# Redesigning an antibody against an Arthrobacter DUF427 protein

The target was a DUF427 domain-containing protein from Arthrobacter: MPKAVWNNQVIAESATTVLVEGNHYFPKDSVKEEFFRPSPTQTTCPWKGQAHYVTLEADGKQSVDAGWFYPQPKDAAQNIKDHYAFWRDVVVTD

The starting antibody Fv, numbered sequentially along each chain: VH: EVQLVESGGVVVQPGGSLRLSCAASGFTIDDKYISWVRQAPGKGLEWVSLIYVQVGFTYYADSVKGRFTISRDNSKNSLYLQMSSLRAEDTALYYCASNTQYGQPPPSYGFRVWGKGTTVTVSS VL: DIQMTQSPSSLSASVGDRVTITCQASQVIFIGVNWYQQKPGKAPKLLIYDINNLHTGVPSRFSGSGSGTDFTFTISSLQPEDIATYYCQQNYGAEYTFGPGTKVDIK

The predicted pose of the binder on its target:
């Protein structure tokens, strides 16, 4: 079962992740949003749309822009709408 | 080992057509971005086009839009670049290049694998 | 699309010198600036990805930094094998674009 671990805590776990570009996209209801802080960072993918980012924070630690999601994906990426993917010091395992 | 091999570069007349191939070995291209990048003699690198193979998404630089088409070879771990209405300024060494990393947003990808290139010369 | 410029177009330095190359984007970029080395007759090699991350197997004398529109590539101690042309490249926008390159030679 795919899971994401940060700061020695499971921050997302789901059997129903969507795998796109080798990234597990976790359903919103499977992530622990209490760790999320807003970020002004946005990037554009020509076929997925505008990515928004979140910073992870807990116990005085931060991982800047360590998660991303597509709130308004383009047609070919509707399957990852409101799903979260993680990188940097987040460990994602199957 | 991970490898990309380009082929099909020849001398062709202006206005002509040509198809380049890019064959991958040691990895599957299905979940990769594959780009064509060209380099005119004595000049810098110019990105030409890309495909994200899994969904068939393609995108082209303005300089080649409407003249070049990138596509997948249905029976092979390979891609084509179909070039038409060729001009002298399309003369270049053509590379194919790919990311191979996972677990990152796509803008953070670099071109990690490059072929040796295939030379296209457009000359009368 | 996003245009990338580089300075200087060429430079000569001595072995052991610190070398700095700058790249400017035509608009703000938050992630997705990469740096490549190309030696004569060879394909480019990725050195730095996403502004400041060292690609696997690349010597630690190479580094990247920057934010906004201004990005910097540094060789902390130039070695003879670093003679090459260096390119910045962005894949933040819809079209990926390279800078024009900086040729680095040894005096």

All structures and binding effects described here were computed, and none was measured.

## The light-chain loops

The first mutant combined heavy K32A with light Y92G. Heavy Lys32 had no stable contact with the target, while light Tyr92 hydrogen-bonded to the backbone of the target's Gln42 and lay against Thr43. The prediction for the pair was an improvement, and it became the parent. Heavy Ala32 made no lasting contact either, but light Gly92 formed a backbone-to-backbone hydrogen bond with the target's Thr44. Removing the ring may have let the main chains approach, though neither substitution was tested alone.

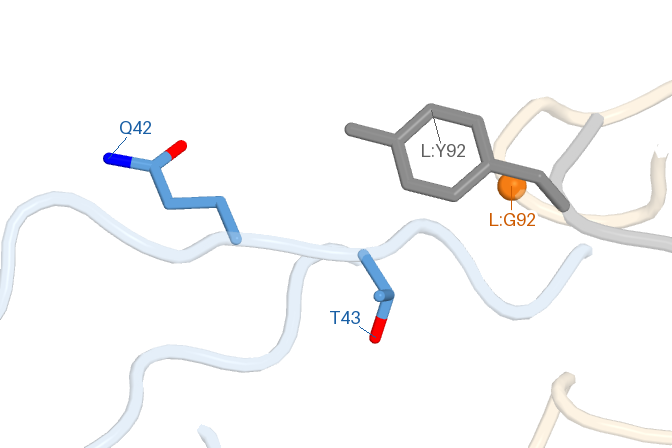
Light Y92G beside the target's Gln42 and Thr43, with the old side chain in gray, the new one in orange and target residues in blue. Dashes in these pictures mark polar contacts in a single prediction; a bond that most other predictions lack is treated as absent in the text.

Light F30Y added a hydroxyl to a ring resting on the target's Pro40 and Thr41. Carrying it, the binder was predicted to bind much like the parent, which stayed in place. The tyrosine retained only Thr41, and its hydroxyl found no partner, which may explain why it added nothing.

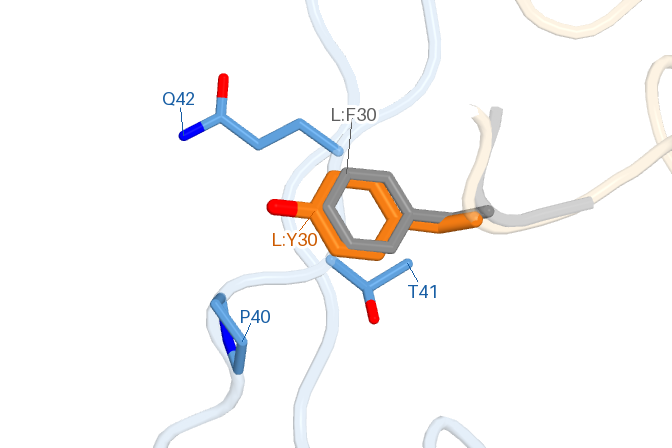
Light F30Y with the target's Pro40, Thr41 and Gln42.

Next came heavy Y33L, F57V and G103Y with light F30M. Heavy Tyr33 hydrogen-bonded to the target's Glu21 and Trp47, heavy Phe57 covered Pro46 and Trp47, heavy Gly103 grazed Asn23 and Trp87, and light Phe30 sat on Pro40 and Thr41. Adopting the set was expected to weaken the hold on the target. Heavy Leu33 lost contact, heavy Val57 kept only Trp47, and light Met30 only Thr41. The missing hydrogen bonds and aromatic surface were plausible causes.

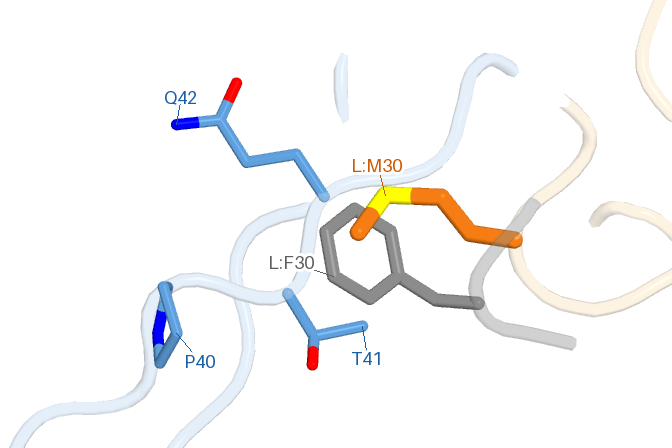
Light F30M with the target's Pro40, Thr41 and Gln42.

## Heavy CDR3 and its neighbors

Heavy Q101P, G103F and P105Y were tried with light G32N. Heavy Gln101 touched the target's Glu21, heavy Gly103 skimmed Asn23 and Trp87, and heavy Pro105 nestled against Tyr53, Trp68 and Trp87; light Gly32 made no regular contact. In silico, affinity declined relative to the parent. The binder shifted, and heavy Tyr105 only brushed the target's Asn23, suggesting that the bulkier loop no longer fitted the aromatic patch.

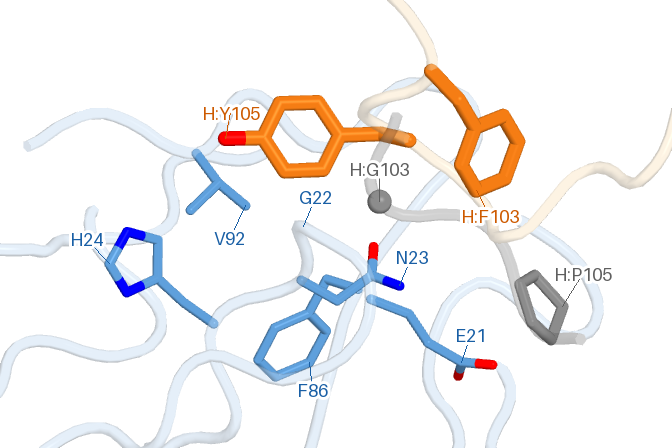
Heavy P105Y and G103F near the target's Glu21, Gly22 and Asn23, with the old binder overlaid on the new pose.

Heavy P106I replaced a proline lying against the target's Cys45, Lys48 and Trp68. The computed verdict was a neutral change, so the parent was retained. The isoleucine leaned on the target's Thr43 instead, apparently trading one modest nonpolar contact surface for another.

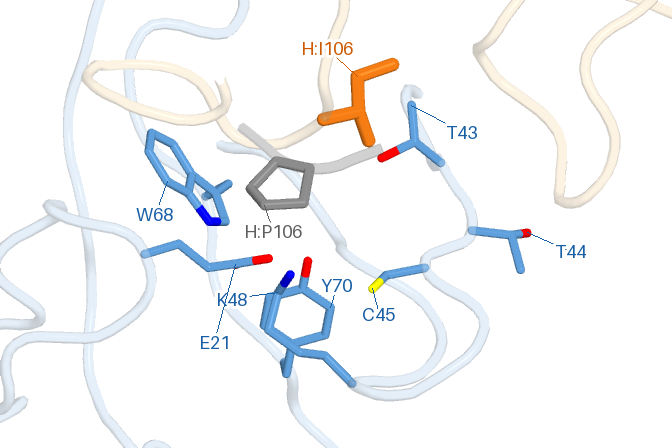
Heavy P106I among the target's Thr43, Cys45, Lys48 and Trp68.

Heavy P106M altered the same proline, alongside heavy Y52R and light F30Y and I31V. Heavy Tyr52 lay on the target's Glu21 and Trp47, light Phe30 on Pro40 and Thr41, and light Ile31 on Thr41, Thr43, Tyr53 and Trp87. With these substitutions, predicted binding was far worse. No reliable pose emerged, leaving no contacts to explain the drop, though losing the heavy Tyr52 ring was one suspect.

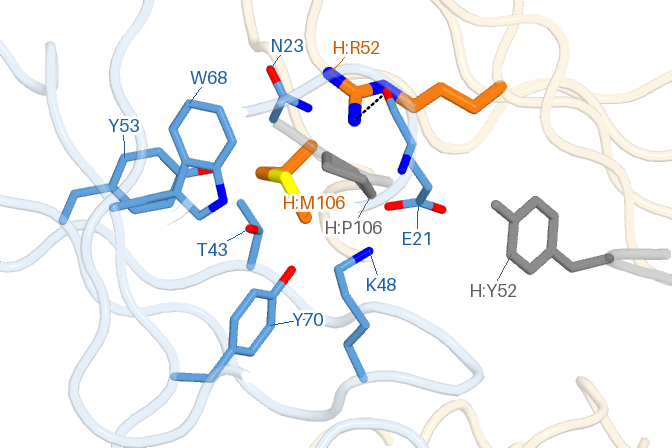
Heavy P106M and Y52R with the target's Glu21, Thr43, Lys48 and Trp68.

Heavy Q101P and G103F returned with heavy P105L and light Y96W. The old heavy residues touched the target's Glu21, Asn23 and aromatic patch as before, while light Tyr96 had no consistent partner. If adopted, the combination was predicted to hold the target more weakly. The pose moved, heavy Pro101 lost Glu21, and heavy Leu105 scarcely reached the target's Asn23 and Trp87. Light Trp96 did meet the target's Pro46, but the disturbed heavy loop probably mattered more.

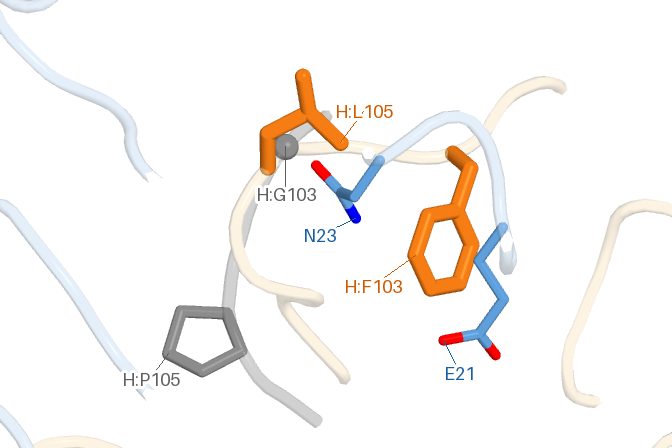
Heavy P105L and G103F near the target's Glu21 and Asn23, with the old binder superposed on the new pose.

Another mutant joined heavy Q101K and G103K to light I31V and A94Y. Heavy Gln101 met the target's Glu21, heavy Gly103 was at the fringe of Asn23 and Trp87, light Ile31 spanned Thr41, Thr43, Tyr53 and Trp87, and light Ala94 just reached Thr44 and Pro46. Modelled affinity improved, making this the new parent.

Light Tyr94 now covered the target's Thr44 and Pro46, heavy Lys103 hydrogen-bonded to the backbone of Gly22, and heavy Tyr52 gained a hydrogen bond to Glu21. Light Val31 kept only Thr43, and light Gly92 lost its bond to Thr44. Fuller burial of the target's Pro46 may have helped, as may positive charge near Glu21, but their shares could not be separated.

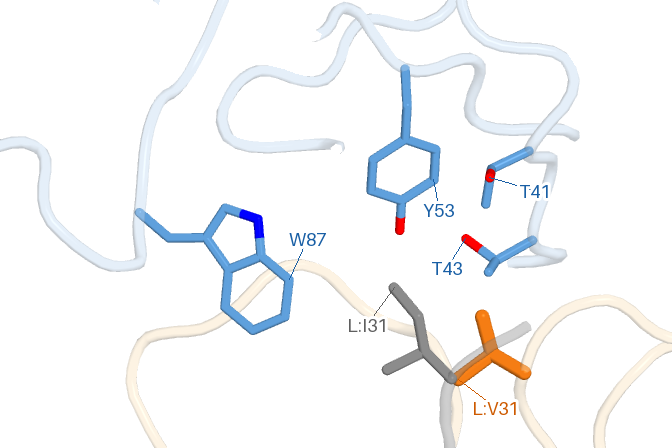
Light I31V with the target's Thr41, Thr43, Tyr53 and Trp87.

## Around the target's Pro46 and Trp47

Light Y96W was then tested alone, replacing a tyrosine that made only glancing contact with the target's Pro46. The result was a predicted improvement, and it was carried forward. Both light Trp96 and heavy Tyr109 settled against that proline. Aromatic faces pair well with proline rings, and the larger indole probably closed a gap. The same substitution had earlier appeared in a losing mutant, a reminder that a group's result can conceal a useful member.

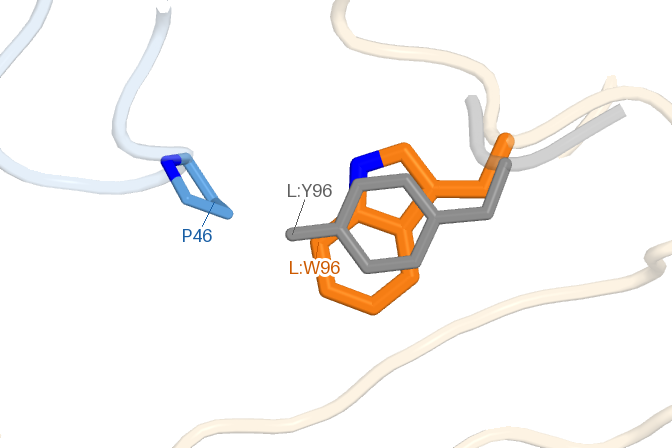
Light Y96W beside the target's Pro46.

Heavy L50D, F57R and Y109R were combined with light Y94R. All the original residues touched the target's Pro46, with heavy Phe57 also on Trp47 and light Tyr94 on Thr44. Carrying these, the binder was predicted to bind far worse than the parent. It could not be placed with confidence, but surrounding a nonpolar ring with charged groups, which are costly to bury, was a likely cause.

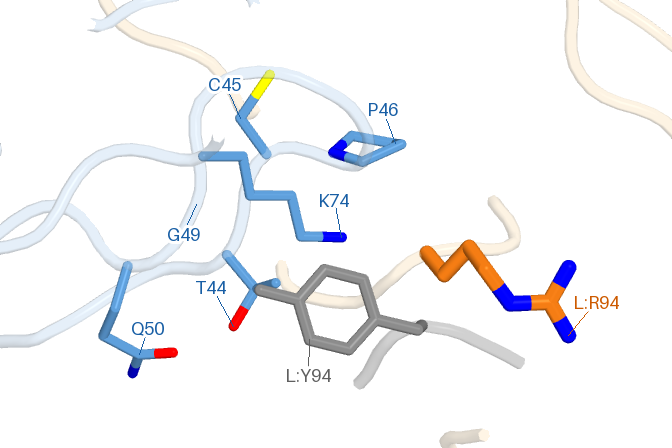
Light Y94R near the target's Thr44, Cys45 and Pro46.

Heavy F57W, on its own, enlarged the ring lying over the target's Pro46 and Trp47. Adopting it was expected to loosen the grip greatly. Yet the tryptophan kept those contacts, reached the target's Lys74 and hydrogen-bonded to the backbone of Pro46. The contacts did not explain the result.

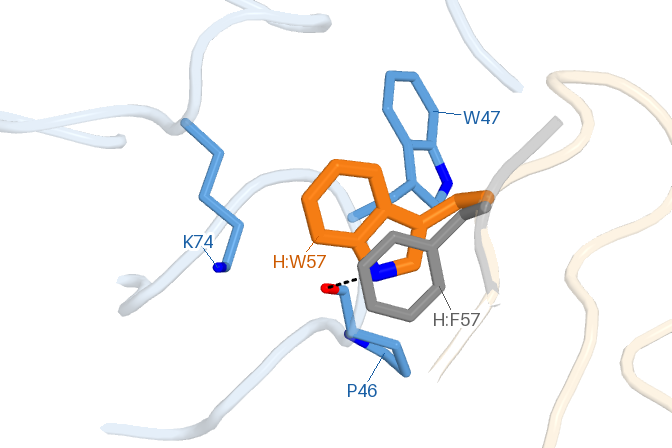
Heavy F57W with the target's Pro46, Trp47 and Lys74.

Heavy Y33M and V55L came with light N91T and Y94Q. Heavy Tyr33 hydrogen-bonded to the target's Glu21 and Trp47 and rested on Pro46, and heavy Val55 touched Trp47. Light Asn91 grazed Thr44, while light Tyr94 covered Thr44 and Pro46. Computed affinity fell far below the parent's. Heavy Met33 kept only Pro46, heavy Leu55 stayed on Trp47, and both new light residues lost contact. Removing the tyrosines probably cost both polar anchoring and cover for the proline.

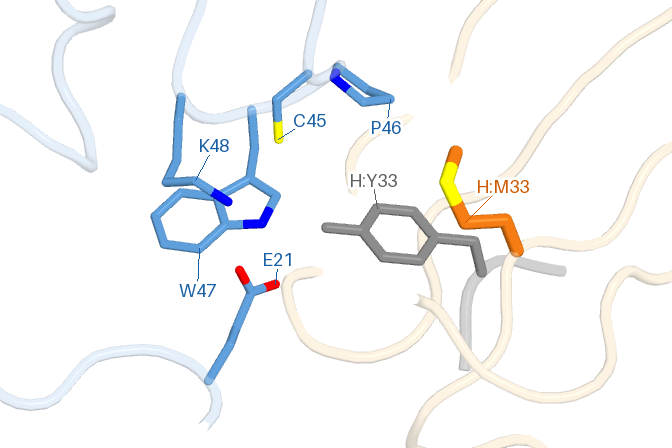
Heavy Y33M with the target's Glu21, Pro46 and Trp47.

Heavy Y109T and light G93N changed a ring on the target's Pro46 and a glycine at the edge of Thr44, respectively. The prediction was a large setback. Light Asn93 hydrogen-bonded to the Thr44 backbone, but heavy Thr109 fell out of contact and the pose shifted, taking heavy Tyr33 off its packing with Pro46 and Trp47. The new bond seemingly could not repay that disruption.

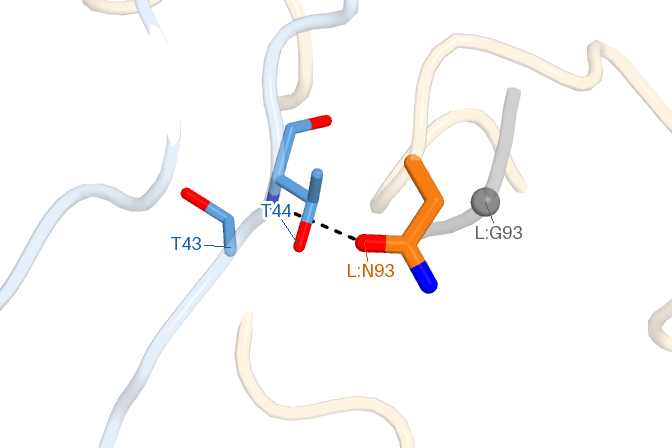
Light G93N near the target's Thr43 and Thr44, with the old binder laid over the new pose.

## The target's Glu21 and the flanking loops

Heavy Y33R was paired with heavy K103L. The tyrosine bridged the target's Glu21 and Trp47 and touched Pro46, whereas the lysine now only skimmed Gly22. With both substitutions, modelled binding was far worse. Heavy Arg33 formed a salt bridge with Glu21 but also sat near the target's positively charged Lys48. The binder moved, and heavy Tyr52 lost its hydrogen bond to Glu21. Repulsion and lost ring packing may have outweighed the charge pairing.

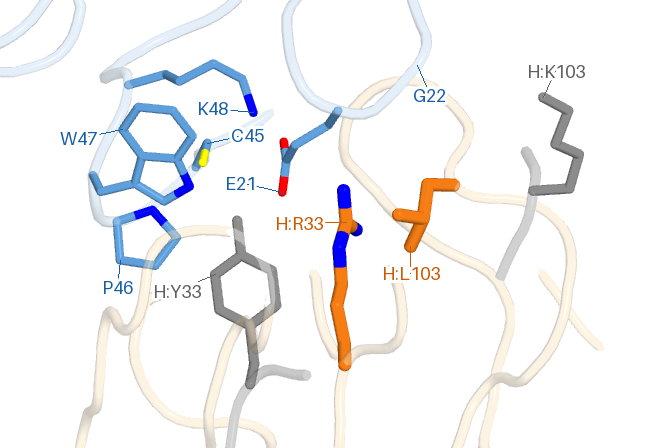
Heavy Y33R and K103L with the target's Glu21, Gly22, Trp47 and Lys48.

Heavy Y52I and light F30T removed rings from separate patches. Heavy Tyr52 hydrogen-bonded to the target's Glu21 and lay against Trp47, and light Phe30 covered Pro40, Thr41 and Gln42. If they were adopted, the predicted hold would be much weaker. No dependable pose was found, as with the earlier mutant lacking heavy Tyr52. That hinted at an anchoring role, although the position was never changed alone.

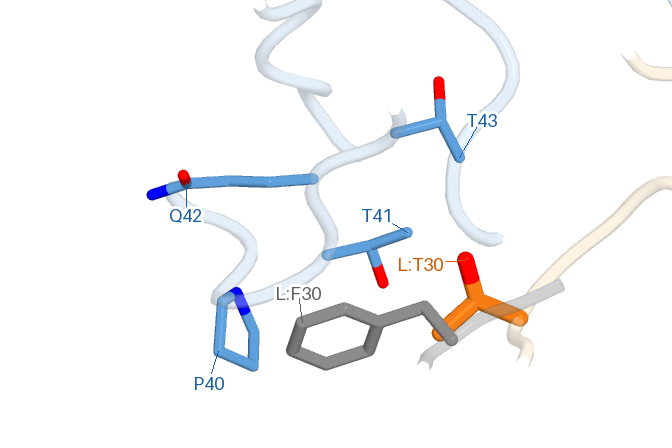
Light F30T beside the target's Pro40, Thr41 and Gln42.

Heavy Q104G, P105R and R112D accompanied light F30Y. Heavy Gln104 touched the target's Trp87, heavy Pro105 touched Trp68 and Trp87, and light Phe30 lay along Pro40 to Gln42; heavy Arg112 had no steady partner. In silico, affinity declined. Heavy Gly104 made backbone hydrogen bonds to the target's Lys48 and Tyr70, and light Tyr30 bonded to the Pro40 backbone. However, heavy positions 104 and 105 both left Trp87, and heavy Tyr109 left Pro46, losses that perhaps exceeded the gains.

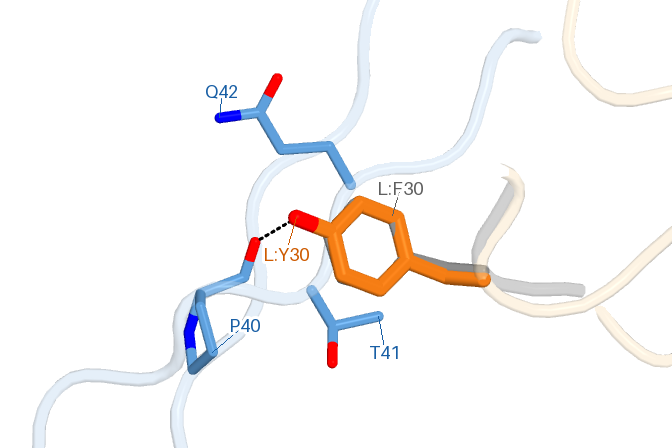
Light F30Y alongside the target's Pro40, Thr41 and Gln42.

Heavy K101V and P105Q replaced a lysine that no longer held a stable contact and the proline on the target's Trp68 and Trp87. The computed outcome was an improvement, and both were kept. Heavy Val101 rested against the target's Glu21, heavy Gln105 stayed on Trp87, and the backbones of heavy Gln104 and Gln105 hydrogen-bonded to Asn23. Unlike the tyrosine, leucine and arginine tried at heavy 105, glutamine preserved the Trp87 packing. That may have helped, though the credit belonged to the pair.

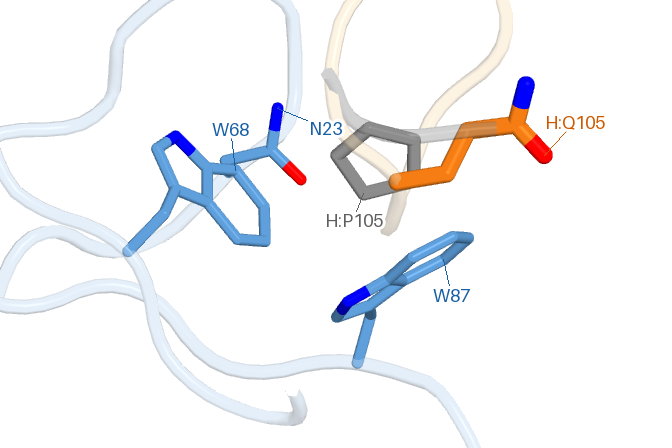
Heavy P105Q with the target's Asn23, Trp68 and Trp87.

## What this target wants

That last mutant was the best overall, with a confidently modelled interface and far better predicted binding than the start. It carried heavy K32A, Q101V, G103K and P105Q, and light I31V, Y92G, A94Y and Y96W.

Its sequence was: VH: EVQLVESGGVVVQPGGSLRLSCAASGFTIDDAYISWVRQAPGKGLEWVSLIYVQVGFTYYADSVKGRFTISRDNSKNSLYLQMSSLRAEDTALYYCASNTVYKQQPPSYGFRVWGKGTTVTVSS VL: DIQMTQSPSSLSASVGDRVTITCQASQVIFVGVNWYQQKPGKAPKLLIYDINNLHTGVPSRFSGSGSGTDFTFTISSLQPEDIATYYCQQNGGYEWTFGPGTKVDIK

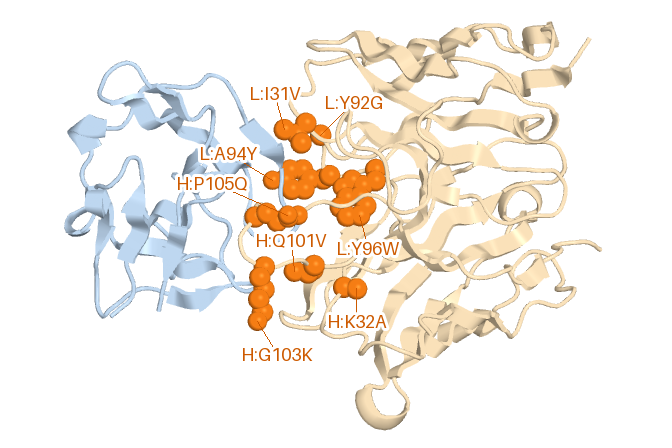
The final complex, with the target in pale blue, the binder in pale orange and side chains that differ from the start as orange spheres.

Above all, the predictions favored a nonpolar, largely aromatic enclosure for the target's Pro46 and Trp47. Heavy Tyr33, Leu50, Tyr52, Val55, Phe57 and Tyr109 supplied it with light Tyr94 and Trp96, and the tyrosines at heavy 33 and 52 also offered hydrogen bonds to Glu21. Size had to suit the position: tryptophan helped at light 96 but was strongly disfavored at heavy 57.

In heavy CDR3, the predictions favored valine at 101, lysine at 103, backbone hydrogen bonds from Gln104 and Gln105 to the target's Asn23, and packing on its aromatic patch, supplied by heavy Gln105 and Pro106. On the light side, the best design had a ring at 30 over the target's Pro40 to Gln42, valine at 31 on Thr43, and glycine at 92 bonding to Thr44.

Judging mostly from combined substitutions, the things to avoid were charges around the target's Pro46, bulky hydrophobic residues at heavy 103, and replacing the tyrosines at heavy 33, 52 and 109 or light 94. A new hydrogen bond or salt bridge did not rescue predicted binding when that aromatic packing was lost.